# An antibody Fv against a DUF5615 domain

The surface covered by this binder ran across two helices and the loops and strands beside them, mixing small nonpolar side chains with exposed charges. It belonged to a DUF5615 domain-containing protein from the Terrabacteria group. All structures and binding outcomes here were computed, and none was measured.

Target sequence: MLLDEDSQAKYLVNLLQAAGHDVTTVNATGLMNRSDTVVLDHASQDERVLLTRNCNDFQELHQANPVHPGILAVYQDSDPSKNMNYQAIVKAIANLEVAEYPLKNQFVVLNQWSY

Starting Fv: VH: EVQLVESGGGLVQPKGSLKLSCAASGFTFSDYLMNWVRQAPGKGLEWVARIMSKSSNYATYYADSVKDRFTISRDDSQSMLYLQMNNLKTEDTAMYYCVRGRPRSINPGLKDYGTYWGQGTLVTVSA VL: DIQMTQSTSSLSASLGDRVTISCRASQDIAGMLNWYQQKPDGTVKVLIYYAKRLESGVPSRFSGSGSGTDYSLTISNLEQEDIATYFCQQSLLGPPTFGGGTKLEIK

Predicted complex (target, then binder):
């Protein structure tokens, strides 16, 4: 899994790695300040699902070219109490895994999997 | 065929040290996170330590019961996992298992989901 | 940490029986649960992952069920080789944690 610069909080990385996920970040791979196209291309070359809070830009990239390992988008609400905390993100990913939901070539709204 | 073969167990006195090894074969070792799990005689299973793959910067995690006494490490060029155990206590007496963790990918089509356990090596800490 | 509880520590049954082993998590683990079989010689293998998925090569008489905090392993048509201790383990959050185990004996 590759976490983009908007989603690479140290606490979230530690939660995912402690749960046993293979996680890297845009910062750790030297991709900070690179375009969203370059970030997605890197994720595709490294066969990593991308986790992002930059939902609109990556949705546009997905619509332009849907071939990638998968994009997990986390949307923010105008009411901060409705936002996914880090444990909710981990649980939503678990719900995808248990369902064996295909991630390849998919743009997934992770908020819809926080049940 | 996947194989995990532990070695280095034995009898040691309290406050002593011991280094366990796990030789891996039959898979691309550098792509997997690795764990040590132990079982005290007549007891249940307890996770001890984890080391992540190179792509996760070899991050390490420890159970509170062993933190600052045990060190997990790996040598990807030799496909070896290690556990350095210092300041050993009688409660560290256990069978120690080398356990392959999850692969790099989320939902890899499940053909690569393969937690795999070695046969274990016995560590006895007694005065 | 998430605590895993197997309330039954040992169980006796006859060949051909159906047995159910229970596992309870201290909080919702979203189906991130494995079942392990430990043979008397100490050999451990995966039976079930994601609560319900059968590992390759495991007999179909093994099945998993449950959601949320409550999970079960069912062994139908019990065979002599099923003498083992069965452990559940969660992998949702924090360190991996195991149930205390359920030892299965055949009468």

Numbering is sequential along each chain. Binder residues carry VH or VL, and unprefixed residues are the target's. The starting design was the first running best.

## 1. VL M32F

VL M32, in CDR-L1, rested against A94 on a target helix. Per the model, binding after VL M32F moved sharply downward relative to the running best. No reliable pose emerged. A rigid ring may not have fitted where flexible methionine did.

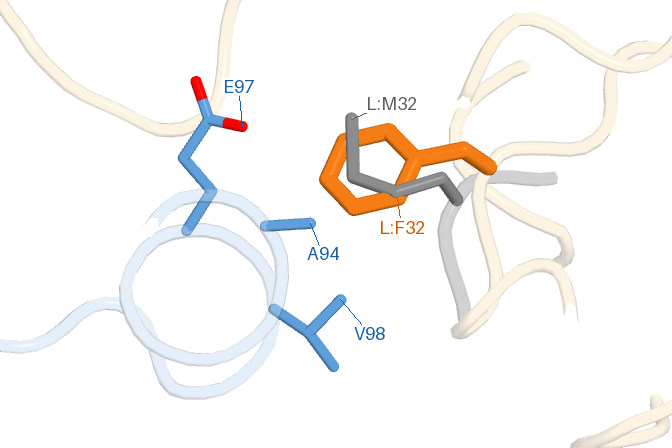
VL M32F near A94, E97 and V98, with the old side chain gray, the new one orange and target residues blue. Each close-up shows one of several predicted models, with close polar atoms joined by dashes; the text goes by what most predictions agree on, which may be fewer bonds.

## 2. VH R104W

VH R104, in CDR-H3, lay against D22 and near the like charge of R48, and held D46 by a salt bridge and a backbone hydrogen bond. Against tryptophan, the predicted binding advantage went heavily to the running best. The variant could not be placed confidently, perhaps because of the added bulk or the missing charge.

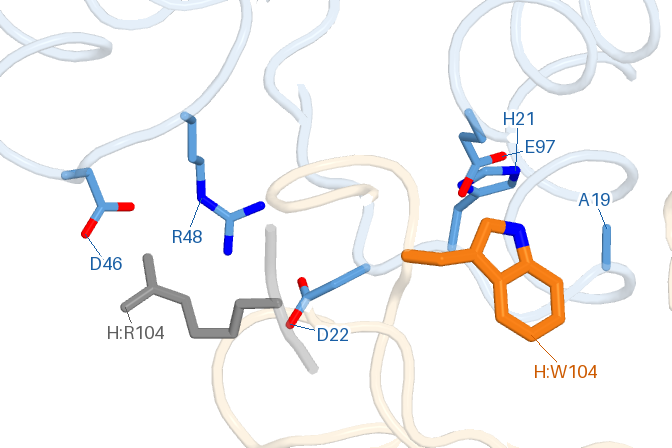
VH R104W overlaid on the earlier pose, near D22, D46 and R48.

## 3. VH R104Q

Glutamine next replaced the arginine paired with D46. The variant was predicted to lose much of its affinity. Its pose was again uncertain. Since a slim, polar residue also fell short, arginine's charge or reach probably mattered.

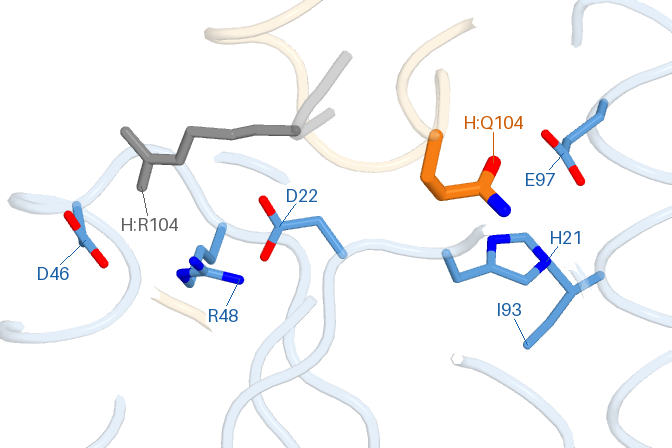
VH R104Q overlaid on the earlier pose, near D22, D46 and R48.

## 4. VL R53F

VL R53, in CDR-L2, packed and formed a salt bridge with E100, and hydrogen-bonded to the V98 backbone. Of the two designs, the better predicted binder was by far the running best. The variant found no dependable pose, plausibly because phenylalanine could supply neither polar interaction.

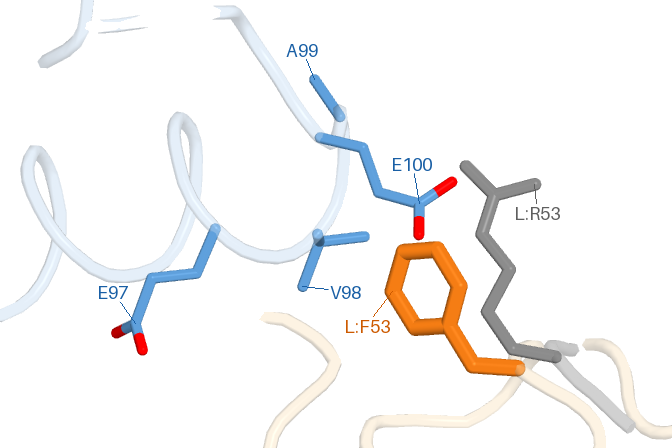
VL R53F overlaid on the earlier pose, near V98 and E100.

## 5. VL E55D

VL E55, also in CDR-L2, had no consistent contact with the target. Benchmarked against the running best, the aspartate variant ranked about equally for predicted binding. The shorter acid made no steady contact either, and VL R53 stopped packing on E100 at little apparent cost. The replacement was not kept.

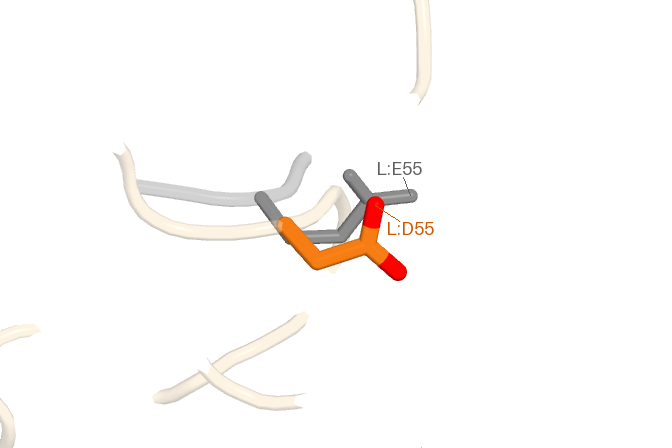
VL E55D, with no target residue close enough to draw.

## 6. VH D31G, VH P103I and VL G94R

VH D31 had no lasting target contact, VH P103 grazed D22, and VL G94 brushed A18 and A19. With all three replacements, binding would probably be badly compromised. No credible pose was found. Altered loop flexibility or a large cation beside two alanines could have been responsible, but the effects were inseparable.

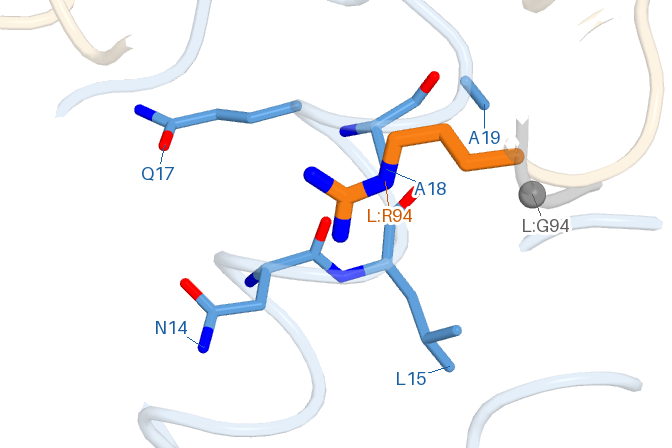
VL G94R overlaid on the earlier pose, near L15, A18 and A19.

## 7. VL G94P

Here the CDR-L3 glycine skimming A18 and A19 became proline. Modelled binding moved upward, making this the running best. VL P94 packed on L15, A18 and A19, and VH Y61 gained contact with A18. The compact ring probably covered this nonpolar helix face while stiffening the loop. That apparently outweighed the lost hydrogen bonds from VH R50 to Q17 and VH S53 to D22, and the lost packing of VH R102 on G20.

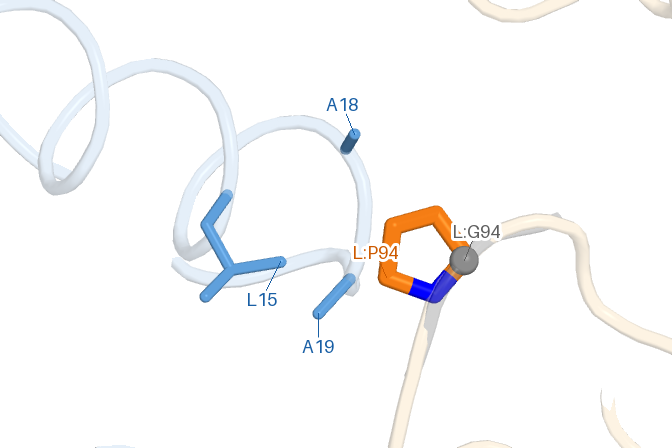
VL G94P beside L15, A18 and A19.

## 8. VH L33H, VH R102H and VH R104H

VH L33 packed on G20, VH R102 bonded to the A19 backbone and paired with E97, and VH R104 bonded to the D46 and E47 backbones. Against the three histidines, the running best had a large computed advantage. The binder shifted to another pose, where only VH H104 among them touched the target, grazing A99 and Y101. Shorter, mostly neutral histidines were probably poor substitutes, though no single one could be blamed.

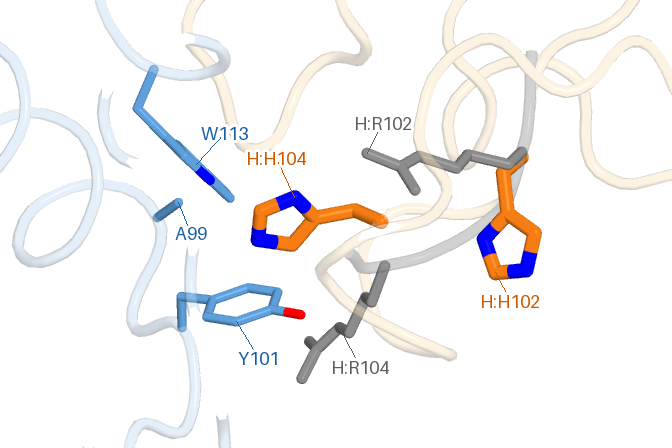
VH R104H and VH R102H, with the old binder overlaid, near A99, Y101 and W113.

## 9. VH S105Q

VH S105, in CDR-H3, packed against H21 and hydrogen-bonded to it. The glutamine variant was predicted to gain affinity and became the running best, now carrying VH S105Q and VL G94P. VH Q105 only brushed E97, which did not explain the gain. However, VH R104 now lay on G20, H21 and E97, hydrogen-bonding to H21 and forming a salt bridge with E97. Removing the serine may have made room for it.

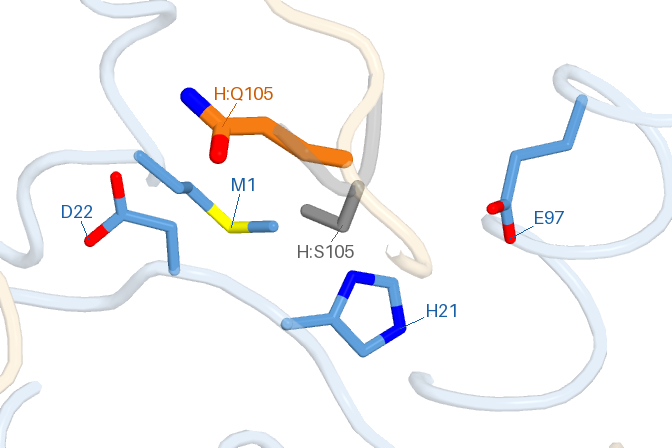
VH S105Q near H21, D22 and E97.

## 10. VH L110V

VH L110, further along CDR-H3, made no steady target contact. Between the valine variant and the running best, the model strongly preferred the running best for binding. Valine made no steady contact either, and VL L93 lost its packing on Q87. So little change hardly explained the drop, although leucine may have supported the loop internally.

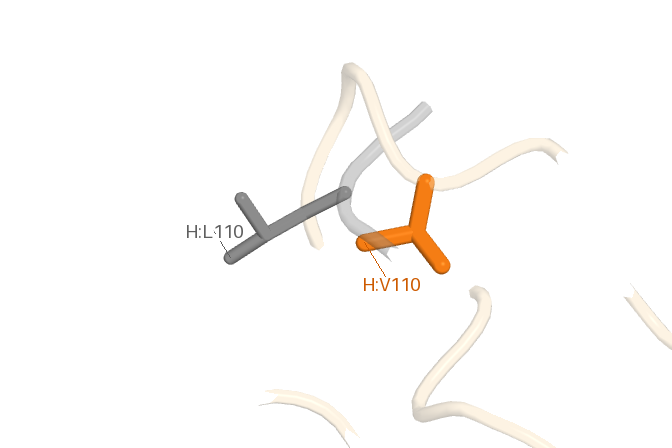
VH L110V, with no target residue close enough to draw.

## 11. VH N107D

VH N107 lightly touched M1, E47 and R48. The aspartate variant ranked below the running best for predicted binding. VH D107 found no stable partner, and VH R104 stopped packing on E97. In this loop conformation, the new charge may have gone uncompensated.

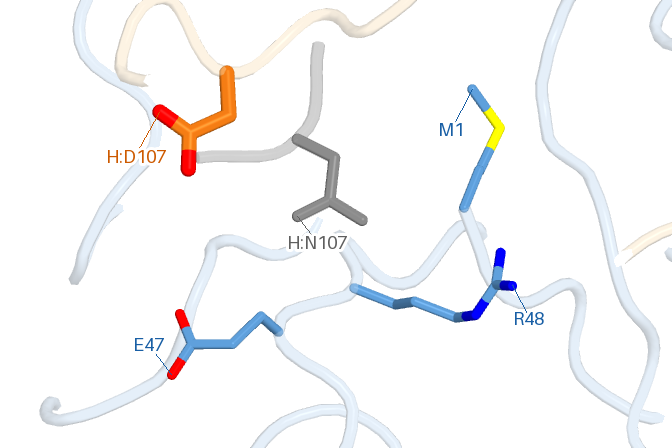
VH N107D near M1, E47 and R48.

## 12. VL P94F

VL P94 covered L15, A18 and A19. With phenylalanine there, binding would probably be severely weakened. The new ring packed only on A18, and VH M52 lost G20. VH R104 left G20 and H21 for D22, close to the like charge of R48, while VH R102 paired with E97. In this background, the larger ring seemed to unsettle the neighboring VH contacts.

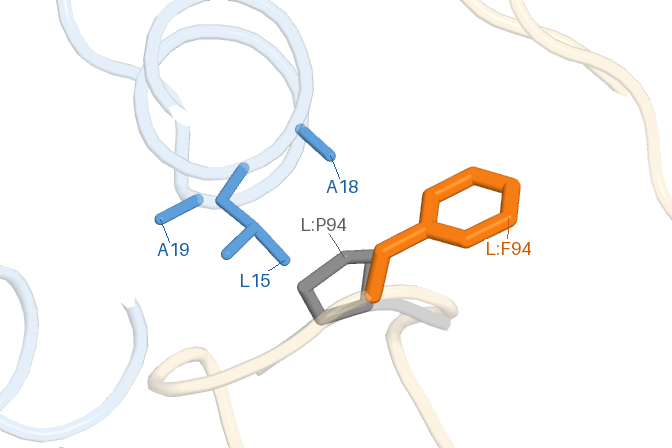
VL P94F beside L15, A18 and A19.

## 13. VH L33A

VH L33, in CDR-H1, sat against G20. After its replacement by alanine, computed binding fell steeply. The complex had no trustworthy pose. Glycine offers no side chain, so the binder probably needed leucine's length to reach the target backbone.

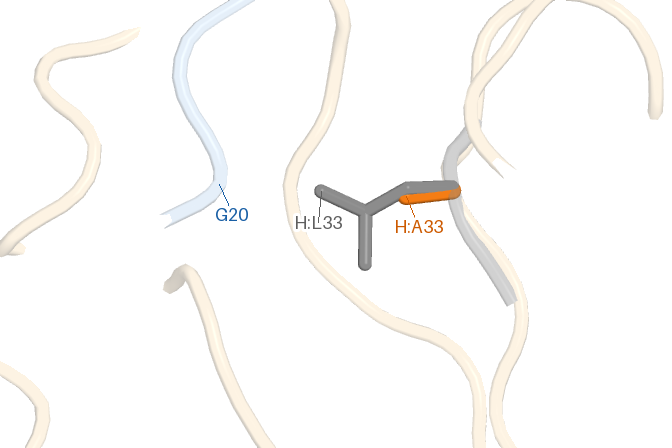
VH L33A overlaid on the earlier pose, near G20.

## 14. VH L33M, VH R50E and VH R104V

VH L33 covered G20, VH R50 hydrogen-bonded to the A18 backbone, and VH R104 engaged G20, H21 and E97. The predicted binding comparison favored the running best by a wide margin. The variant docked differently, with VH V104 on W113 and the other two new residues lacking steady contacts. Removing two arginines and adding an acid probably suited this acidic site poorly, but no replacement was isolated.

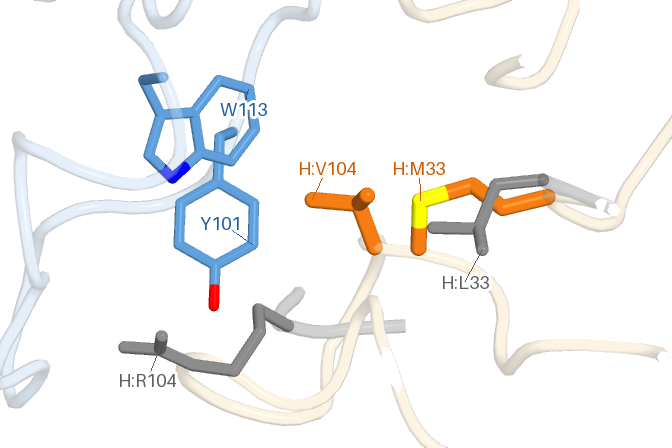
VH R104V and VH L33M, with the old binder overlaid, near Y101 and W113.

## 15. VH I106P

VH I106 packed on I93, E97 and L103. The proline variant was expected to suffer a large loss of affinity. VH P106 had no steady contact, and VH R104 gave up packing on G20, H21 and E97 for a salt bridge with D22, near R48. Proline's constrained backbone, which lacks an amide hydrogen, probably distorted the loop.

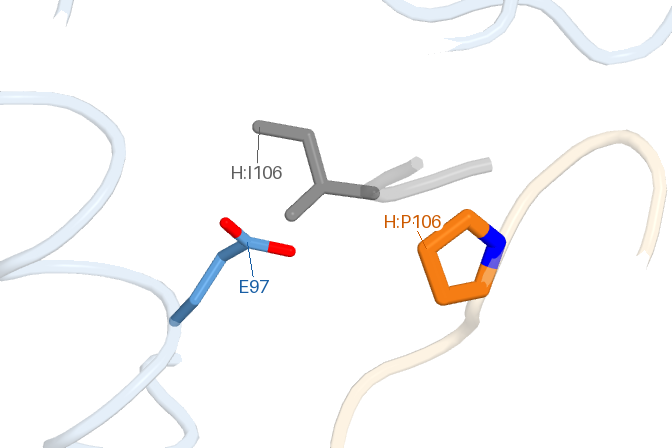
VH I106P, with the old binder overlaid, near E97.

## 16. VH G101P, VH N107D and VL P94F

VH G101 had no steady target contact, VH N107 grazed M1, E47 and R48, and VL P94 packed on L15, A18 and A19. Of the two designs, the better predicted binder was the variant, which became the running best with all three replacements.

VH D107 now packed and formed a salt bridge with R48 and hydrogen-bonded to the M1 and V49 backbones, despite the nearby D22. VH I106 gained M1 and V49, and VH P108 reached P69. VL F94 packed on A18, while VL L93 lost Q87. Two of these replacements had each been unfavorable alone. VH P101, itself without steady contact, may have shaped the loop to accommodate them, but it was never tested separately.

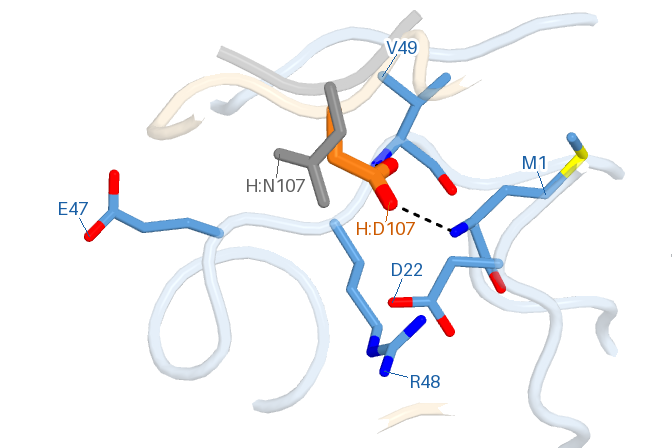
VH N107D among M1, D22, E47, R48 and V49.

## 17. VH I106T

VH I106 now packed on M1, V49, I93, E97 and L103. The threonine variant ranked about level with the running best for predicted binding and was not kept. VH T106 packed on M1 and H21, hydrogen-bonded to H21, and made a main-chain hydrogen bond with M1. VH Q105 gained contacts with E97 and VH S55 with R48, while VH R104 and VH D107 lost some of theirs. New polar bonds apparently offset the lost packing.

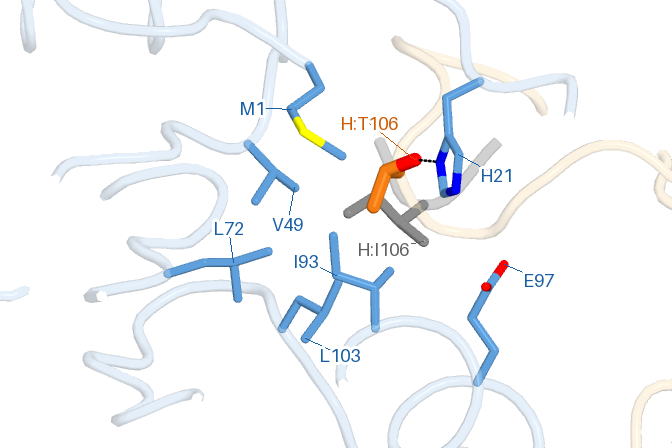
VH I106T near M1, H21, V49, I93 and L103.

## The final design and the target's preferences

Variant 16 was the overall best, with a confidently modelled interface and predicted binding far above the start. It differed from the starting design by VH G101P, VH S105Q, VH N107D and VL G94F.

Final Fv: VH: EVQLVESGGGLVQPKGSLKLSCAASGFTFSDYLMNWVRQAPGKGLEWVARIMSKSSNYATYYADSVKDRFTISRDDSQSMLYLQMNNLKTEDTAMYYCVRPRPRQIDPGLKDYGTYWGQGTLVTVSA VL: DIQMTQSTSSLSASLGDRVTISCRASQDIAGMLNWYQQKPDGTVKVLIYYAKRLESGVPSRFSGSGSGTDYSLTISNLEQEDIATYFCQQSLLFPPTFGGGTKLEIK

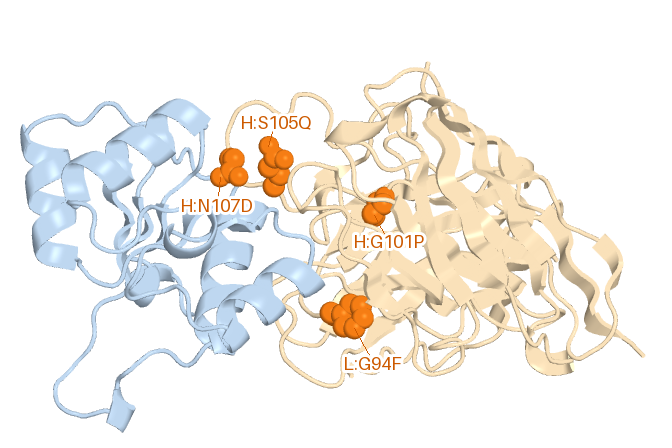
The final complex, with the target pale blue, the binder pale orange and side chains that differ from the start as orange spheres.

The predictions favored arginine at VH 104, lying across G20 and H21 to pair with E97, and at VL 53, meeting E100 and the V98 backbone. They favored leucine at VH 33 over G20 and flexible methionine at VL 32 against A94. VH 106 accepted either isoleucine for nonpolar packing or threonine for hydrogen bonding, and VH 105 did better with glutamine than serine. The contacts of VH R50 with A18, VH S55 and VH S56 with D22, and VL D28 with K91 persisted but were not individually tested.

Other preferences depended on context. At VL 94, proline suited the nonpolar patch around A18. Phenylalanine there, and aspartate at VH 107 facing R48, were favored only in combination with each other and VH P101.

The predictions argued against removing the arginines at VH 104 and VL 53, putting phenylalanine at VL 32 or proline at VH 106, and shortening VH L33 or VH L110, even though the latter made no steady contact with the target.